Biochemist: An arginine on a target helix meets acidic, basic and aromatic antibody side chains at this site. The target is a helix-turn-helix domain-containing protein from Streptosporangiaceae: MKPTNRSDRVRVRRHTCECKATIYELCAAGGLLFIRRTTRGKKLEIRETERLIAPRMEELWVRLLSGEVH

The starting antibody Fv is: VH: QVQLQQSGPRLVRPSQTLSLTCAISGDSANIKYDPWSWIRQSPSRGLEWLGRTYVRGRQRNDYAVSVKSRITVNPDTSRNQFTLQLNSVTPEDTALYYCARFFDLPGLGIGYFEYWGQGTLVTVSS VL: QSALTQPASVSGSPGQSITISCTGTSSDIGYYDDVSWYQQHPDKAPKVLLYEVSTRPSGVSSRFSGSKSGNTASLTISGLQAEDQADYHCSSRASKYTWVFGGGTKLTVL

The predicted pose of the binder on its target:
Amino acid sequence: MKPTNRSDRVRVRRHTCECKATIYELCAAGGLLFIRRTTRGKKLEIRETERLIAPRMEELWVRLLSGEVH
Amino acid sequence: QVQLQQSGPRLVRPSQTLSLTCAISGDSANIKYDPWSWIRQSPSRGLEWLGRTYVRGRQRNDYAVSVKSRITVNPDTSRNQFTLQLNSVTPEDTALYYCARFFDLPGLGIGYFEYWGQGTLVTVSS
Amino acid sequence: QSALTQPASVSGSPGQSITISCTGTSSDIGYYDDVSWYQQHPDKAPKVLLYEVSTRPSGVSSRFSGSKSGNTASLTISGLQAEDQADYHCSSRASKYTWVFGGGTKLTVL
Repeated sequence: MKPTNRSDRVRVRRHTCECKATIYELCAAGGLLFIRRTTRGKKLEIRETERLIAPRMEELWVRLLSGEVH
Repeated sequence: QVQLQQSGPRLVRPSQTLSLTCAISGDSANIKYDPWSWIRQSPSRGLEWLGRTYVRGRQRNDYAVSVKSRITVNPDTSRNQFTLQLNSVTPEDTALYYCARFFDLPGLGIGYFEYWGQGTLVTVSS
Repeated sequence: QSALTQPASVSGSPGQSITISCTGTSSDIGYYDDVSWYQQHPDKAPKVLLYEVSTRPSGVSSRFSGSKSGNTASLTISGLQAEDQADYHCSSRASKYTWVFGGGTKLTVL
């Protein structure tokens, strides 16, 4: 997946440790939330989830954090 | 804290329909917005993913090619449960059947079968 | 005739490391980096050990690690313990909305 082409301003609300090669960000735009995954390696790879209402995406964020190696 | 409780007949005759129910309970457990799957296990084939239902606005179902012509998975949001129907069964459908909740980050292609039911051994024989 | 091929059995001694392979076609395992591993003790449902090739859920020992190269994923268990004796299954996303499993591997700790 690639970043959205929308003109909406994206705000990062929370993120995992930026010290790791893969970083997850809980982002807000246009009244919805999504998770953005950035992987640093030989090339920078950025992927995003679909955008969902806040209660749903916040639940997914919590479940992601319980599976995060950190 | 999510529990999946399976129910349904354990003996089914060939050519009949195998029907199982998976009831969902626990903290924040809801049939909506998560993918829910049926998976079966036999000594000869190991684990085999059969299909899923995913209710987000509208219902979306996806099935394994091997059973696609015979399977239906139905969510029941009012009872917080989902069902498996497998038509025209043969003895090869004898297996231990599991329901499972899939953790999915929609659009990222990341996930796993997070919670599993207790399993239901279904025997298909005369 | 599982979509993913695993060795039928592997064995090791306490304290040693073992590796279980999981191989399939490019469409069944090579395209997506969405491989999971499950541990199954007798008469119990499978329990996830790893997802996304190498990520451990909370509560899973760091003795379990994973990797993938091309069409082959690997589960490595280090510091083998008696409790690791179980069946191990790999799973992969085979399409946007479908999954496949391996045939399973019986691990014996001698």

What surrounds that arginine?

Structural biologist: That is target Arg63. Numbering sequentially along the heavy chain (HC) and light chain (LC), it forms salt bridges with HC Asp34 and Glu114, rests against HC Phe103 and lies near the like-charged HC Arg101. Every structure and outcome here is predicted, and none is measured.

Biochemist: How does a candidate with HC F103D, P106L and L108F plus LC P57A fare?

Structural biologist: It is predicted to bind far worse. Originally, HC Phe103 covers target Leu60, Arg63 and Leu64, HC Pro106 shares a backbone hydrogen bond with target Glu50, and HC Leu108 lies along target Arg47 to Thr49. Aspartate probably suits those leucines poorly, but the candidate has no reliable pose to confirm that.

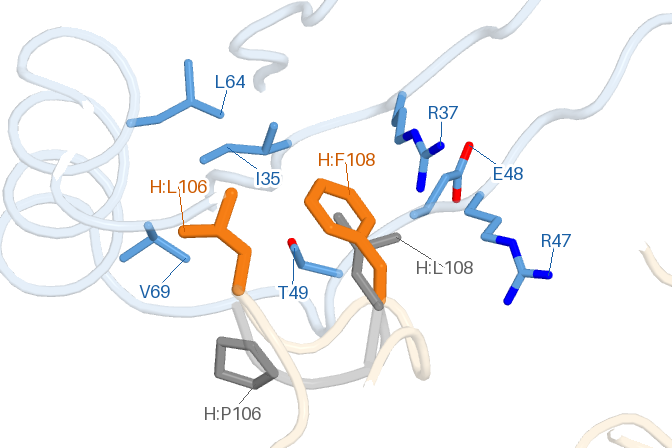
HC L108F and P106L near target Ile35, Arg47 and Thr49, with old side chains gray, new ones orange and target residues blue. Here and below, any dashes link polar atoms that lie close in one sampled model; some don't hold up in repeat predictions, and the text doesn't count them.

Biochemist: What about HC D34E, R101D and F102E with LC T55N?

Structural biologist: Predicted binding is reduced. HC Asp34 normally bridges target Arg56 and Arg63, and lengthening it may spoil that geometry. Any relief from removing the positive charge of HC Arg101 is insufficient, and the new contacts are uncertain.

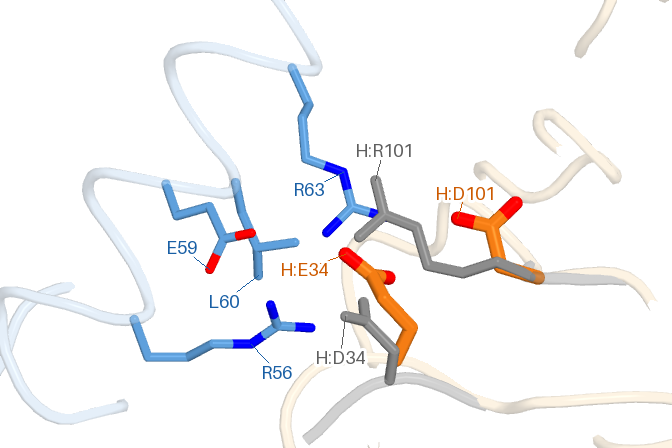
HC D34E and R101D, overlaid on the baseline pose beside target Arg56, Glu59 and Arg63.

Biochemist: And HC P106R with LC Y51T?

Structural biologist: That pair is far inferior by the score. HC Pro106 sits against target Glu50 and Leu60, while framework LC Tyr51 grazes target Leu64. Trading rigid proline for a long, charged side chain may disturb the loop, though no dependable pose emerges.

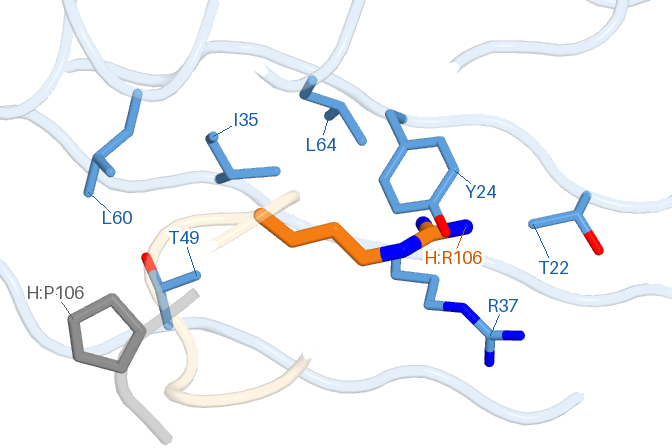
HC P106R, overlaid on the baseline pose near target Tyr24, Thr49 and Leu60.

Biochemist: What do HC R56S, F103L and P106L with LC P57A do?

Structural biologist: They greatly reduce predicted binding. Serine cannot keep the salt bridge from HC Arg56 to target Glu50, and HC CDR3 loses an aromatic ring and its proline. With the placement unresolved, no single change takes the blame.

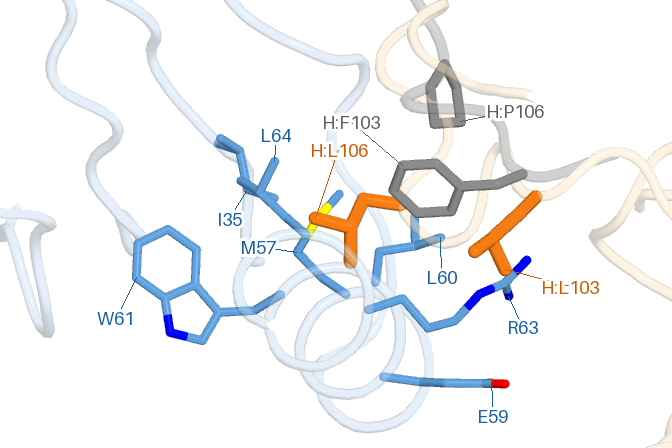
HC P106L and F103L, overlaid on the baseline pose beside target Leu60, Arg63 and Leu64.

Biochemist: How about HC A29S, R56N, G57Y and E114D?

Structural biologist: This candidate is predicted to bind worse. It removes the charge facing target Glu50 and shortens the acid reaching target Arg63, whereas HC Ala29 and Gly57 have no stable contacts to lose. Weaker charge pairing is plausible, but the pose is too uncertain to tell.

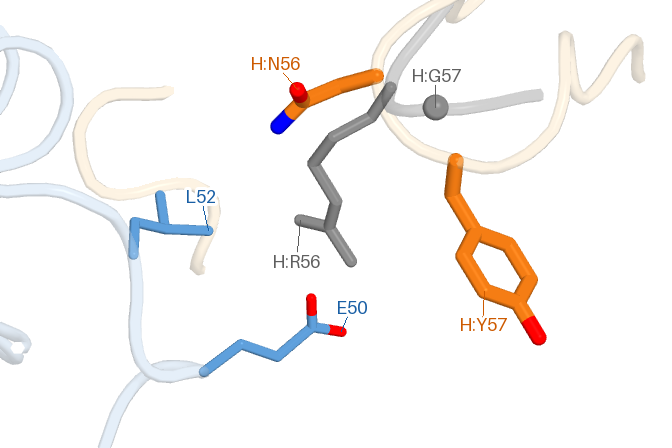
HC R56N and G57Y, overlaid on the baseline pose near target Glu50 and Leu52.

Biochemist: What happens with HC R56E and F102E?

Structural biologist: Predicted binding is greatly improved, making this the baseline. HC residue 56 switches salt-bridge partners from target Glu50 to target Arg56, while HC Glu102, like the phenylalanine before it, only brushes target Arg63. Elsewhere, LC Asp33 gains a bridge to target Arg37, and HC Tyr33 loses its backbone hydrogen bond to target Arg56. Extra negative charge probably suits these arginines, although neither change is isolated.

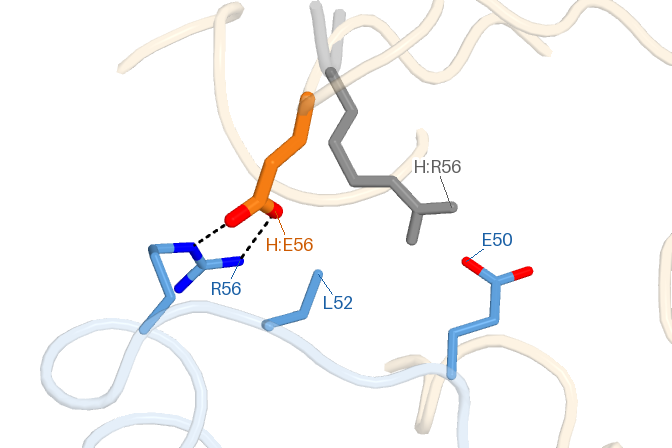
HC R56E with target Glu50, Leu52 and Arg56.

Biochemist: From there, what about HC Y33F, E56S, G57I and F103D?

Structural biologist: The result is far inferior by the score. HC Phe33 still leans on target Arg56, but HC Ser56 loses the salt bridge there, and HC Asp103 leaves the leucine patch. The pose shifts, also separating HC Glu114 from target Arg63.

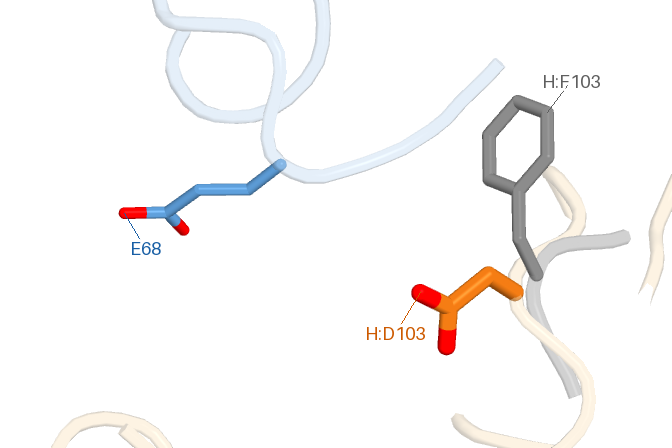
HC F103D near target Glu68, with the old binder overlaid on the new pose.

Biochemist: And LC E52R with T55V?

Structural biologist: Predicted binding is reduced. LC Arg52 keeps a hydrogen bond to target Tyr24 and pairs with target Glu68, but puts a like charge beside target Arg37, formerly a salt-bridge partner. HC Pro106 also loses its hold on target Glu50 and Leu60. These costs seem to outweigh LC Val55 settling against target Gly67 and Glu68.

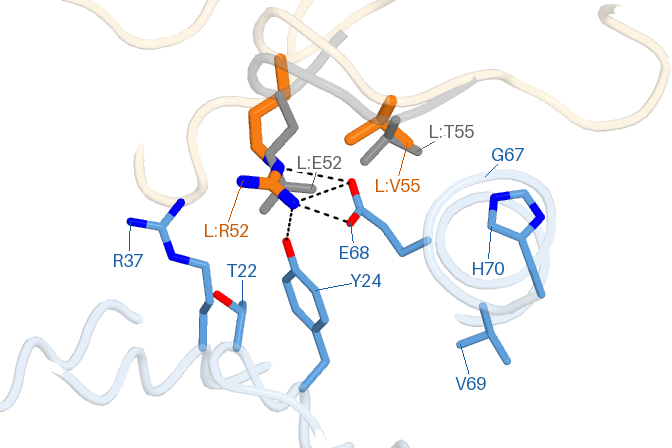
LC E52R and T55V with target Tyr24, Arg37, Gly67 and Glu68.

Biochemist: What comes of HC D34Y and L108K?

Structural biologist: The candidate is predicted to bind much worse. Tyrosine removes the acid bridging target Arg56 and Arg63, and lysine brings positive charge where leucine lies against target Arg37 and Arg47. Both look electrostatically unfavorable, though there is no trustworthy pose.

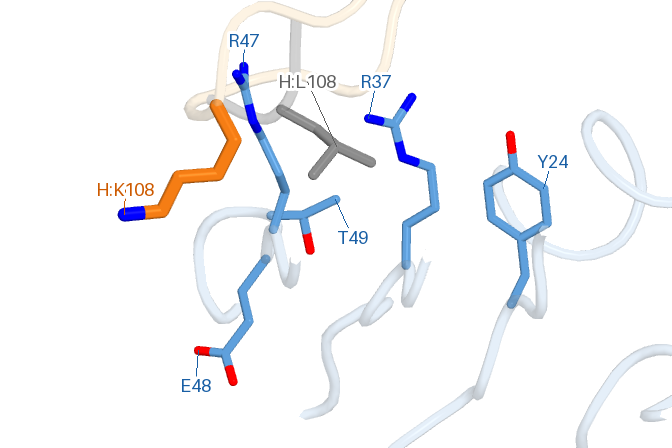
HC L108K with target Tyr24, Arg37 and Arg47.

Biochemist: How do HC F103Q and LC R56A fare?

Structural biologist: Predicted binding is sharply reduced. HC Gln103 only grazes target Arg63, giving up the phenylalanine's hydrophobic packing. LC Ala56 loses the arginine's salt bridge and backbone hydrogen bond to target Glu68, and the antibody shifts. Either loss could be responsible.

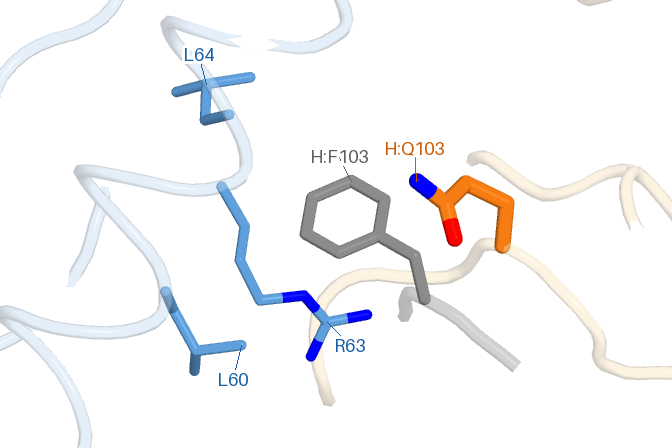
HC F103Q with target Leu60, Arg63 and Leu64.

Biochemist: What about HC D104S and L105N?

Structural biologist: They are much inferior by the score. The original residues touch the target only lightly, around Leu60, yet the antibody now adopts a different pose, with HC Asn105 hydrogen-bonding to target Arg36 and the Val10 backbone. Perhaps the original pair supports the loop's shape.

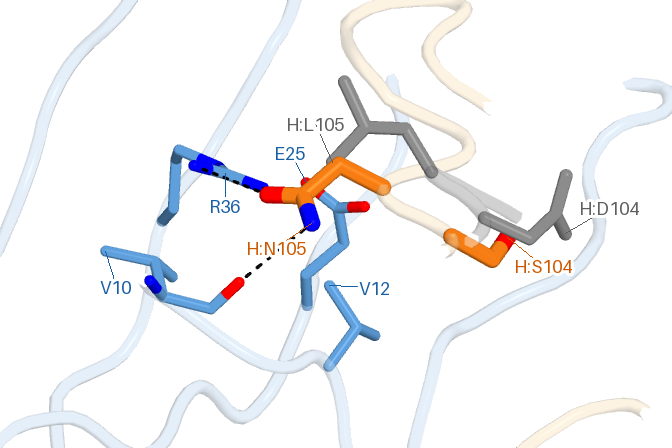
HC L105N and D104S near target Val10, Val12 and Arg36, with the old binder overlaid on the new pose.

Biochemist: And HC Y54R with LC P57L?

Structural biologist: This candidate is predicted to bind better and becomes the baseline. HC Tyr54 merely skims target Leu52, whereas arginine forms a salt bridge with target Glu50, which HC Arg58 now contacts too. LC Leu57 adds faint contact with target Ser66 and Gly67. Engaging that glutamate may help, but the effects cannot be separated.

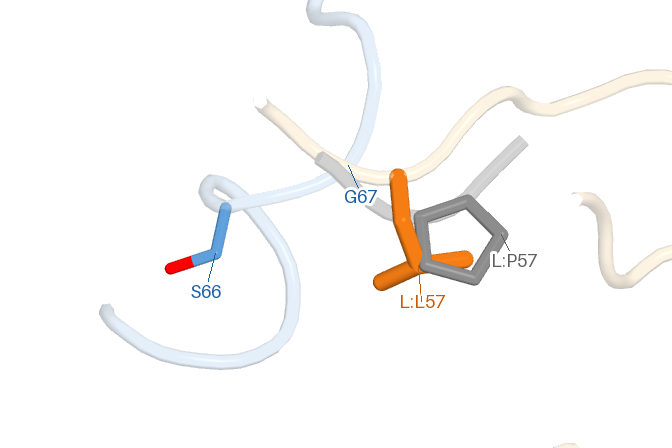
LC P57L with target Ser66 and Gly67.

Biochemist: What follows from HC R54S and G111H with LC D33E and Y51R?

Structural biologist: Predicted binding is improved, and all these changes enter the baseline. LC Glu33 keeps the bridge to target Arg37 and adds Arg47, presumably through its longer reach, despite nearby target Glu45. LC Arg51 turns a light touch on target Leu64 into a hydrogen bond to its backbone. HC Ser54 gives up the bridge to target Glu50, and HC His111 makes no lasting contact.

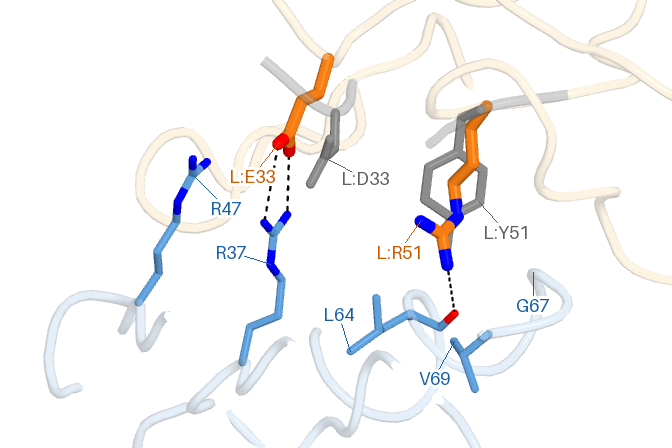
LC D33E and Y51R with target Arg37, Arg47 and Leu64.

Biochemist: How about HC E114D with LC R51Y?

Structural biologist: It is inferior by the score. HC Asp114 still pairs with target Arg63, while LC Tyr51 hydrogen-bonds to target Glu68 instead of the Leu64 backbone. LC Glu33 loses its salt bridges, which may matter even though LC Glu52 regains target Arg37.

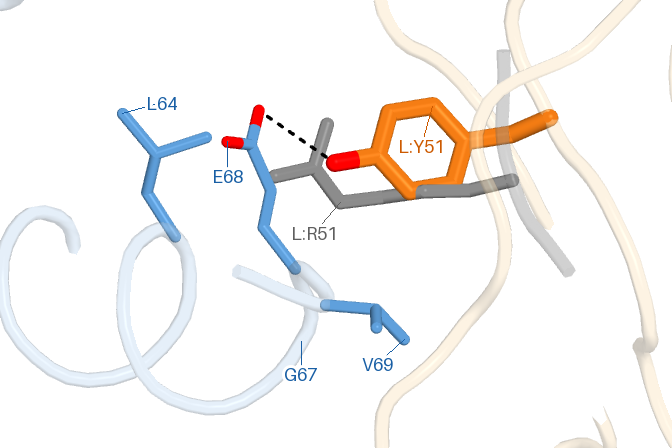
LC R51Y with target Leu64 and Glu68.

Biochemist: And HC E114Y with LC R56E?

Structural biologist: That combination is predicted to bind worse. HC Tyr114 trades the salt bridge with target Arg63 for packing against target Glu68 and Val69. LC Glu56 loses the arginine's grip on target Glu68, plausibly through repulsion.

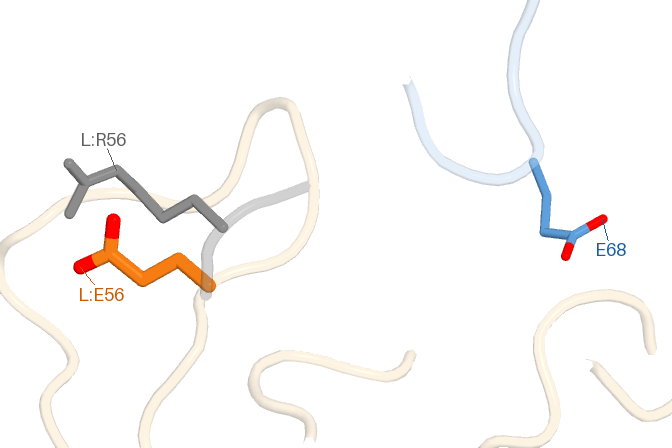
LC R56E with target Glu68.

Biochemist: Which design is best overall?

Structural biologist: The one carrying HC Y54S, R56E, F102E and G111H with LC D33E, Y51R and P57L, which is predicted to bind far better than the start: VH: QVQLQQSGPRLVRPSQTLSLTCAISGDSANIKYDPWSWIRQSPSRGLEWLGRTSVEGRQRNDYAVSVKSRITVNPDTSRNQFTLQLNSVTPEDTALYYCAREFDLPGLGIHYFEYWGQGTLVTVSS VL: QSALTQPASVSGSPGQSITISCTGTSSDIGYYEDVSWYQQHPDKAPKVLLREVSTRLSGVSSRFSGSKSGNTASLTISGLQAEDQADYHCSSRASKYTWVFGGGTKLTVL

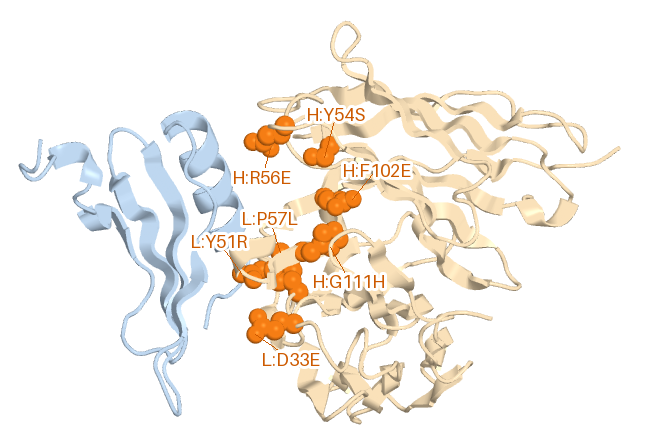
The final complex, with the target pale blue, the binder pale orange and side chains differing from the start as orange spheres.

Biochemist: So what does this target want from a binder?

Structural biologist: The predictions favor acids facing its arginines: HC Asp34 and Glu56 for target Arg56, HC Asp34 and Glu114 for target Arg63, and LC Glu33 for target Arg37 and Arg47. They favor a hydrophobic center, with HC Phe103 on target Leu60 and Leu64, HC Leu105 on target Thr49 and Leu60, and HC Leu108 and Ile110 on target Tyr24. Arginine suits LC 56, opposite target Glu68, and LC 51, by the target Leu64 backbone.

They disfavor polar replacements in that center, replacing HC Pro106, and positive charge beside target Arg37. Since every candidate combines changes, each single-position preference remains an inference.